The target was a plasmid maintenance system antidote protein from Rhodospirillaceae. Its site was a largely helical surface, edged by a loop, where nonpolar side chains lay among charged ones.

Target sequence: MSIPAGKSSVLVHPGRLLRREMEARGLSATALAGALHVSPERIRGIINGKRPITYDTALRLGRYLGTGPELWAGMQRDYNLLAAQLAHGAQIEREVQPAPRDWDLLEPLAE

Starting nanobody: DVQLVESGGGLVQPGGSLRLSCAASESISSIYFLAWYRQGPGEQRELVAVIDFDGATSYADSVKGRFTISRDNAKNMVYLLMSNLRPEDTAVYYCNRSFGDPWGQGTQVTVSS

A model of the two together, with the target as the first chain:
């Protein structure tokens, strides 16, 4: 029986990287959670792709693993935008028209 | 700064194929997501394909089954193999590692009808 294509379009979750880093360092979810002072359920949720890496978690991971928080927060941002584009992009393109081409909101108006 | 330089674009007929290349100035082995984007005339830049550090891939629905992203960490290269090209694939194609990094010049792909 075929599986709808939409499920496979969101398989690149940043929790996969965290899982790989934990495996490389021999860290269980319980051990990492203890080191970060968070619940083991938060760590398990992230590595199984069920929960996002919040900014709080990114700061804790960045400090503990020595990566800085930007690695984790950046991956989560990129994942979130990807997932939103895949899930809602076509609808947004139908519903929202681009502003006129001569309307540049990032530059001072010439008037 | 890591620089990513796109190449391999050109003019092709509908149904044709191209392989785009993205050369990195530094090692890509530690870069977690590498992606191809495209921007058609007067359009917003859109995600086309992404590959993670393990080689897992995801594609926009519009290109799924026709495009293949790959990475070669030894050569510091990312590729986009495009097959069965259509006029709507006409765009400047960009390679990037993270949302918010500077965009390169891109490489133009034109599919003429």
């Amino acid at each position: 029986m075929s599986i709808p294509a939409g499920k496979s379009s969101v398989l690149v979750h940043p929790g996969r990287l965290l899982r790989r880093e934990m495996e490389a360092r021999g860290l269980s979810a319980t051990a990492l959670a203890g080191a970060l002072h968070v619940s083991p359920e938060r760590i398990r949720g992230i590595i199984n792709g069920k929960r996002p890496i919040t900014y709080d978690t990114a700061l804790r991971l960045g400090r503990y693993l020595g990566t800085g928080p930007e690695l984790w927060a950046g991956m989560q941002r990129d994942y979130n935008l990807l997932a939103a584009q895949l899930a809602h992009g076509a609808q947004i393109e139908r519903e929202v028209q681009p502003a006129p081409r001569d309307w540049d909101l990032l530059e001072p108006l010439a008037e | 700064d890591v620089q990513l330089v796109e190449s391999g674009g050109g003019l092709v007929q509908p149904g044709g194929s191209l392989r785009l290349s993205c050369a990195a100035s530094e090692s890509i082995s530690s870069i977690y997501f590498l992606a191809w984007y495209r921007q058609g005339p007067g359009e917003q830049r859109e995600l086309v394909a992404v590959i993670d550090f393990d080689g897992a891939t995801s594609y926009a629905d519009s290109v799924k089954g026709r495009f293949t992203i790959s990475r070669d960490n030894a050569k510091n290269m990312v590729y986009l193999l495009m097959s069965n090209l259509r006029p709507e694939d006409t765009a400047v194609y960009y390679c990037n590692r993270s949302f918010g990094d500077p965009w390169g010049q891109g490489t133009q792909v034109t599919v003429s009808s």

None of these binders was made or assayed, and all structures and binding effects are predictions. Residues are numbered sequentially along each chain, without an antibody scheme.

In the starting model, the nanobody's Y32, F33 and F53 covered a nonpolar patch formed by target L17, L71 and M75, while its S98 and F99 met target R77 and D78. Each mutant was built from and compared with the reference, the best design up to that point.

With Y32G in place, predicted binding stayed about level. The CDR1 tyrosine had rested on target L17, L71 and M75, whereas glycine only grazed M75. The binder shifted, bringing its F53 against target M75 and its F99 against target D78 and L82, which may have offset the loss. The reference was kept.

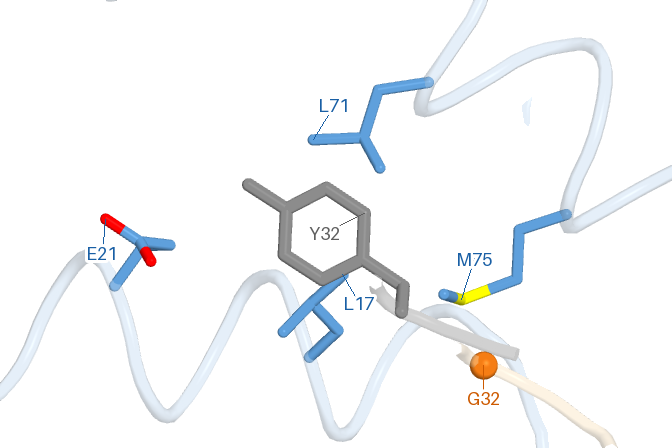
Y32G beside target L17, L71 and M75, with the old side chain gray, the new one orange and target residues blue, as in all close-ups. Here and below, any dashes link polar atoms that lie close in one sampled model; the text goes by what most predictions agree on, which may be fewer bonds.

The pair S29L and G55D seemed unfavorable to predicted binding. Neither original residue, in CDR1 and CDR2 respectively, had touched the target steadily, and the mutant could not be placed reliably. Lost contacts therefore did not explain the result.

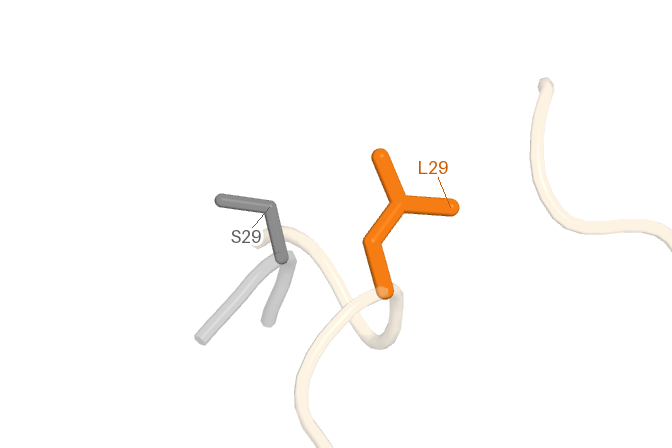
S29L, with no target residue near enough to be drawn.

Relative to the reference, S98E with F99S made a poorer binder in the model. In CDR3, S98 had hydrogen-bonded to target R77 and D78, and F99 had lain against target R77 and L81. The new pose was uncertain; either a carboxylate near D78 or the missing ring could have been responsible.

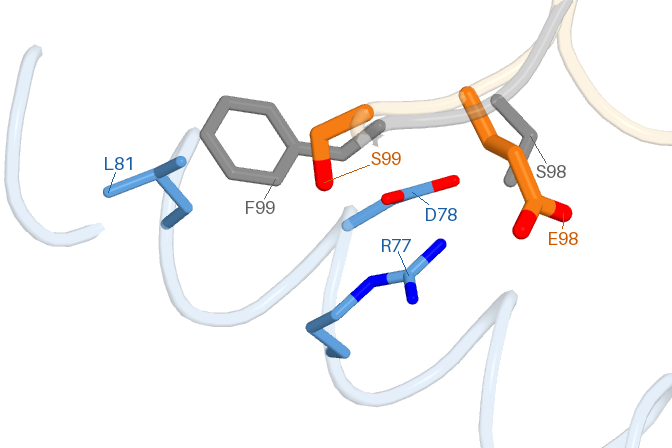
S98E and F99S laid onto the reference pose, near target R77, D78 and L81.

The S98Y mutant was expected to be less able to bind. No dependable pose emerged, perhaps because a tyrosine ring was too large for the space serine had occupied beside target R77 and D78.

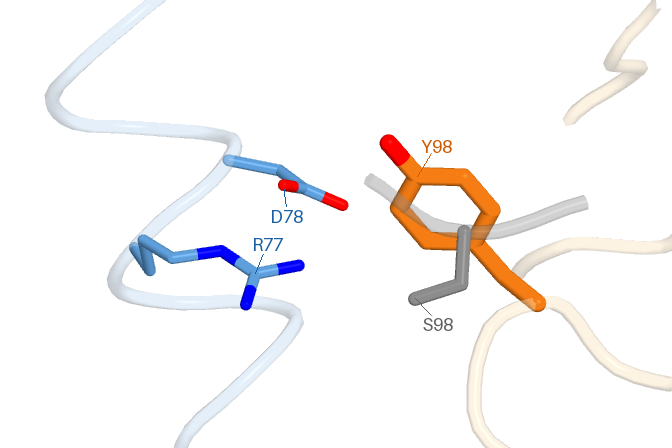
S98Y beside target R77 and D78.

With Y32W, computed binding was roughly unchanged, though an uncertain pose left this in doubt. Tryptophan could in principle cover target L17, L71 and M75 as tyrosine had, but neither enlarging nor removing the ring had brought a gain. The tyrosine stayed.

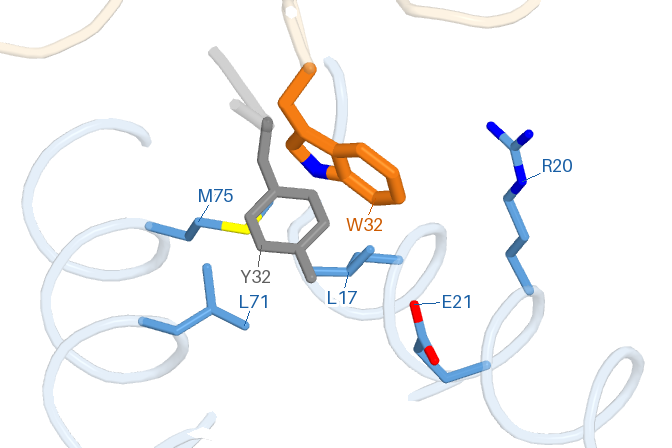
Y32W near target L17, L71 and M75.

D52E appeared unfavorable to predicted binding. The CDR2 aspartate had sat against target V12, and the mutant had no well-defined placement. Since the charge was conserved, the extra methylene group was the likely difficulty.

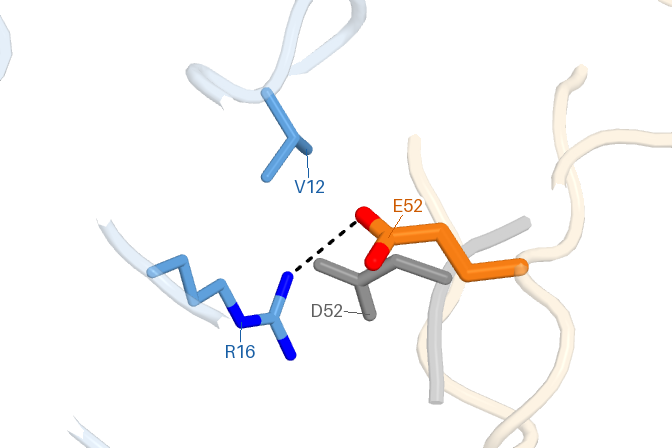
D52E near target V12 and R16.

F33S together with V50W made a poorer predicted binder than the reference. F33 in CDR1 had packed against target M75, while V50 in CDR2 had only brushed target L82. Removing one ring and adding a larger one elsewhere left the pose unresolved, and the two effects could not be separated.

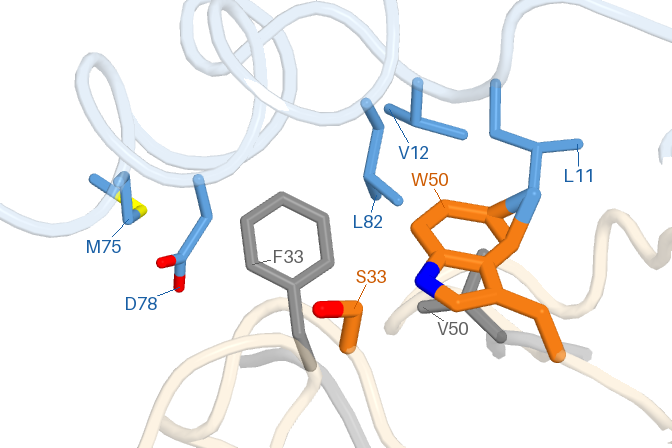
F33S and V50W near target L11, V12, M75, D78 and L82.

The mutant carrying S98A and F99N was predicted to be less able to bind, and its orientation was uncertain. It lacked both the hydroxyl that had bonded to target R77 and D78 and the ring that had covered target R77 and L81. This pair alone could not show which loss mattered.

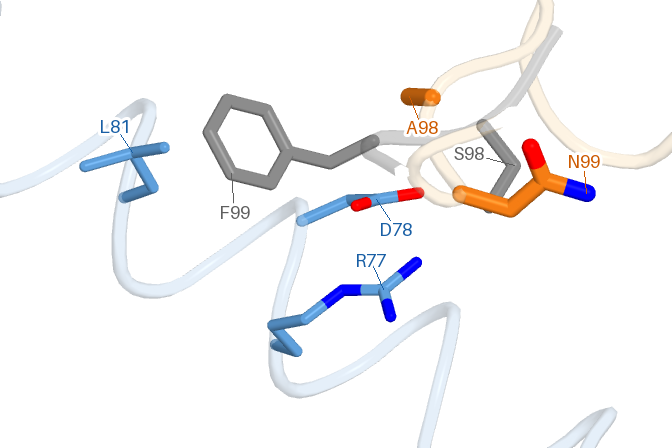
S98A and F99N laid onto the reference pose, near target R77, D78 and L81.

With Y32Q and F33S, modelled binding fell and no reliable pose remained. Two rings that had met target M75 gave way to polar side chains. Because position 32 had tolerated glycine, suspicion fell more on F33S, although it was never tried alone.

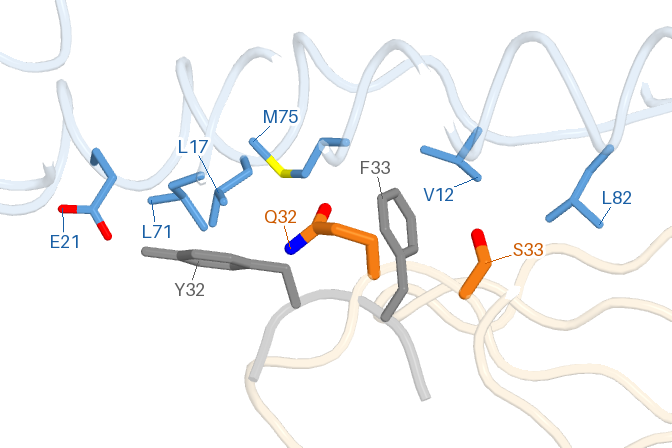
Y32Q and F33S near target L17, L71, M75 and L82.

V50F combined with F99S seemed unfavorable to computed binding. Phenylalanine may have crowded the slight contact with target L82, while serine gave up the packing on target R77 and L81. Without a trustworthy pose, neither explanation could be confirmed.

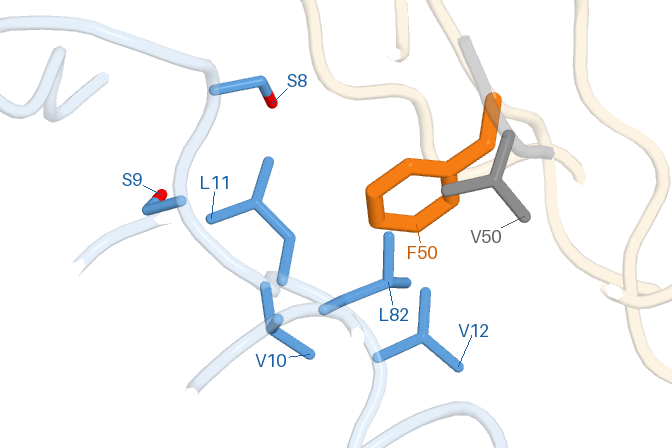
V50F near target L11, V12 and L82.

Relative to the reference, G100R made a better predicted binder. The CDR3 glycine had made no lasting contact, but arginine formed a salt bridge with target D78. That pairing apparently outweighed the nearby like charge of target R77, and the mutant became the reference.

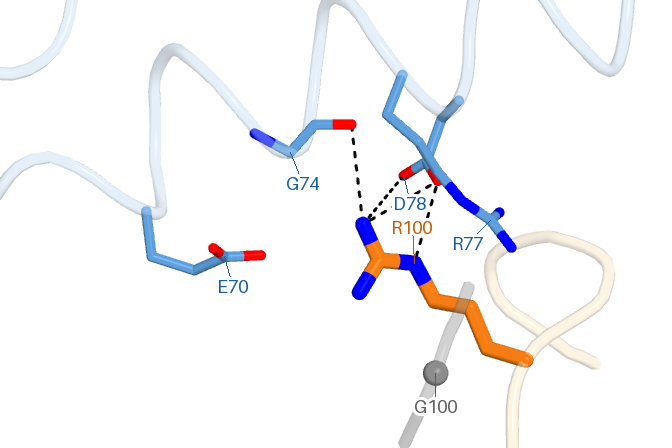
G100R near target G74, R77 and D78.

The S58W mutant was expected to be less able to bind. In the new reference, this CDR2 serine hydrogen-bonded to the backbone of target S9 and touched target L86. The mutant's pose was unclear, and the bulky indole may not have fitted between them.

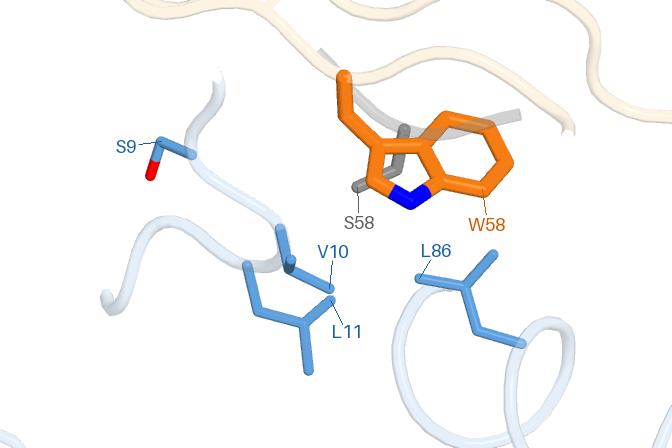
S58W near target S9, L11 and L86.

With D52V and F53L, predicted binding dropped. The aspartate had contacted target V12, and the phenylalanine had lain along target R20. The two aliphatic replacements gave no settled pose, suggesting that greasy side chains alone did not satisfy this part of the site.

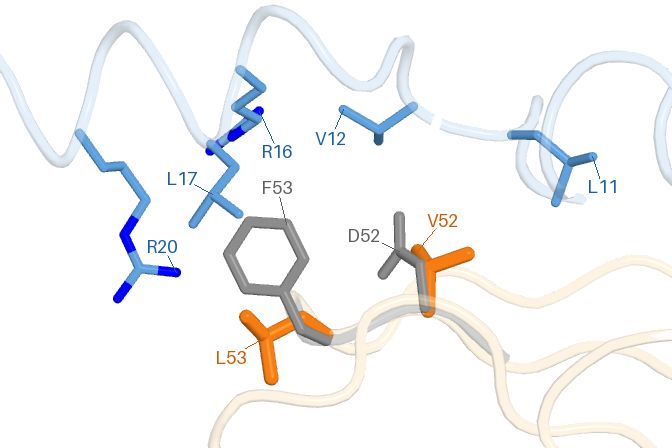
D52V and F53L laid onto the reference pose, near target V12, R16, L17 and R20.

D52M paired with S98L appeared strongly unfavorable to predicted binding, and the complex could not be modelled with confidence. Short polar residues next to target V12, R77 and D78 had given way to larger nonpolar ones. Crowding was plausible, in keeping with D52E and S98Y.

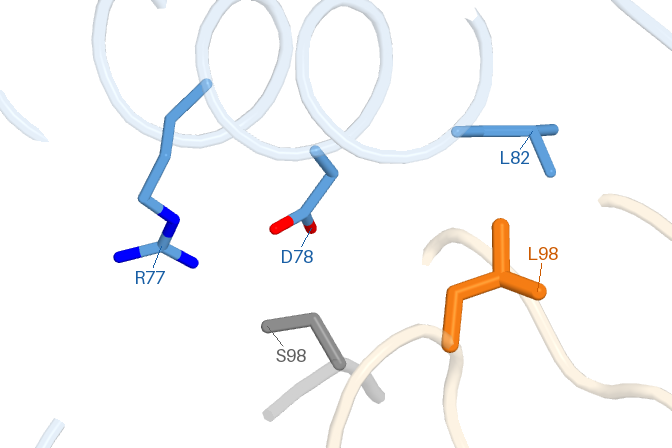
S98L near target R77, D78 and L82.

F53W made a better binder than the reference in the model. Tryptophan lay on target R20 as phenylalanine had, while the binder's D54 lost its salt bridge to that arginine. A broader ring may suit an arginine better, but the contacts did not themselves explain the gain. The substitution was carried forward.

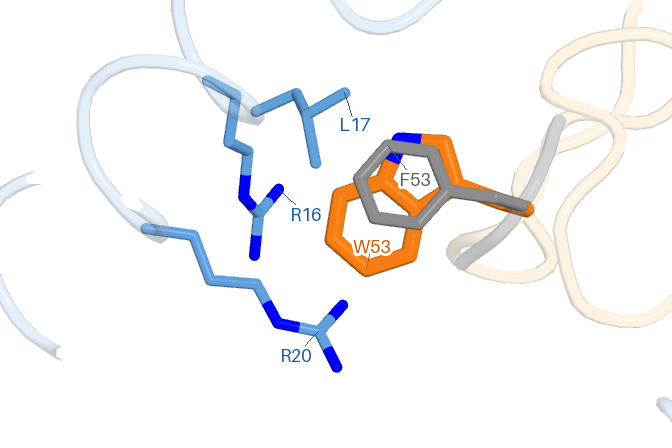
F53W beside target R16, L17 and R20.

The F33Y mutant was predicted to be better able to bind. By then F33 nestled among target L11, D78, Y79 and L82. Tyrosine kept those contacts, added target M75 and hydrogen-bonded to the backbone of target V12. Its hydroxyl thus seemed to find a partner at no cost in packing, and this became the reference.

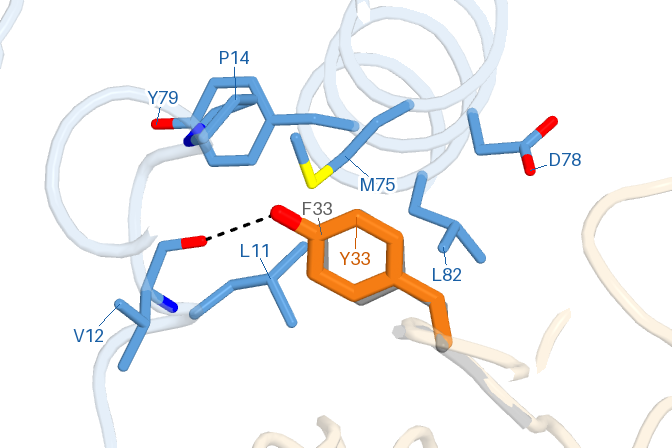
F33Y among target L11, V12, M75, D78, Y79 and L82.

With S98A alone, computed binding held about steady. Alanine gave up the hydroxyl's bonds to target R77 and D78 but kept a backbone bond to R77 and its packing on target D78 and L82. The binder's S58 also lost its bond to target S9. Small size thus seemed to matter more than polarity at position 98, pointing to F99N in the earlier pair. The reference was unchanged.

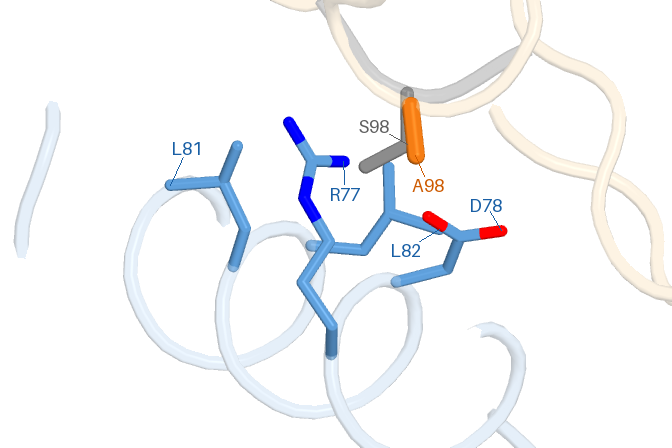
S98A near target R77, D78 and L82.

A56Q together with S98A seemed favorable to predicted binding. In CDR2, A56 had only skimmed target S8, V10 and V12, whereas the longer glutamine packed against V12. The binder's A98 behaved as before, and its W53 gained contact with target M75. As S98A alone had been neutral, the gain probably came from A56Q, by itself or in combination. Both were kept.

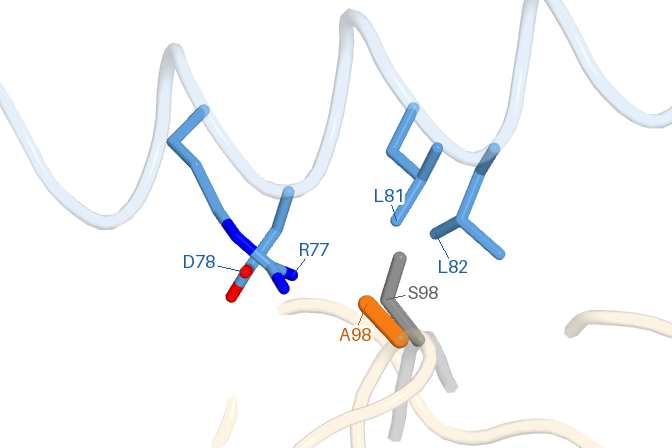
S98A, one of the pair, near target R77, D78, L81 and L82.

That mutant was the best overall. It carried F33Y, F53W, A56Q, S98A and G100R, had a confidently modelled interface and was predicted to bind far better than the starting nanobody.

Final nanobody: DVQLVESGGGLVQPGGSLRLSCAASESISSIYYLAWYRQGPGEQRELVAVIDWDGQTSYADSVKGRFTISRDNAKNMVYLLMSNLRPEDTAVYYCNRAFRDPWGQGTQVTVSS

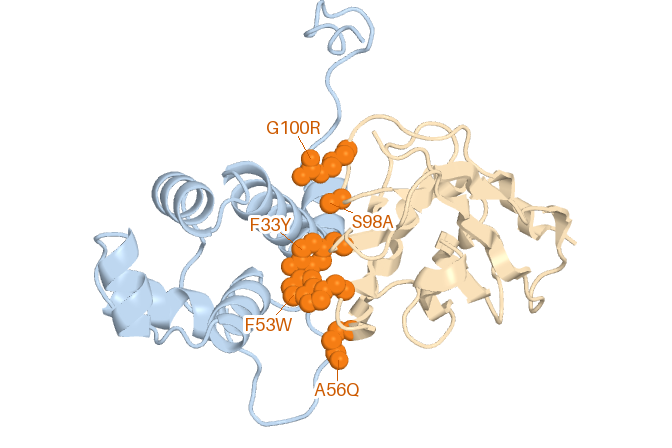
The final complex, with the target pale blue, the binder pale orange and side chains differing from the start as orange spheres.

For this target, the predictions favored aromatic packing supported by a few well-placed polar groups. Tyrosine at binder position 33 sat among target L11, Y79 and L82 and bonded to the V12 backbone. Tryptophan at 53 finally covered target V12, L17 and M75, and arginine at 100 paired with target D78. The binder's short D52 and longer Q56 both met target V12, its D54 paired with target R16, and its framework Y37 and L47 rested against target Q85. Position 98 accepted a small residue, serine or alanine, while position 32 was more forgiving than its contacts implied.

The predictions argued against bulk at binder positions 58 and 98 and against lengthening D52. They also disfavored enlarging V50 or replacing the rings at 33 and 99 with small polar residues, although that evidence came only from paired substitutions.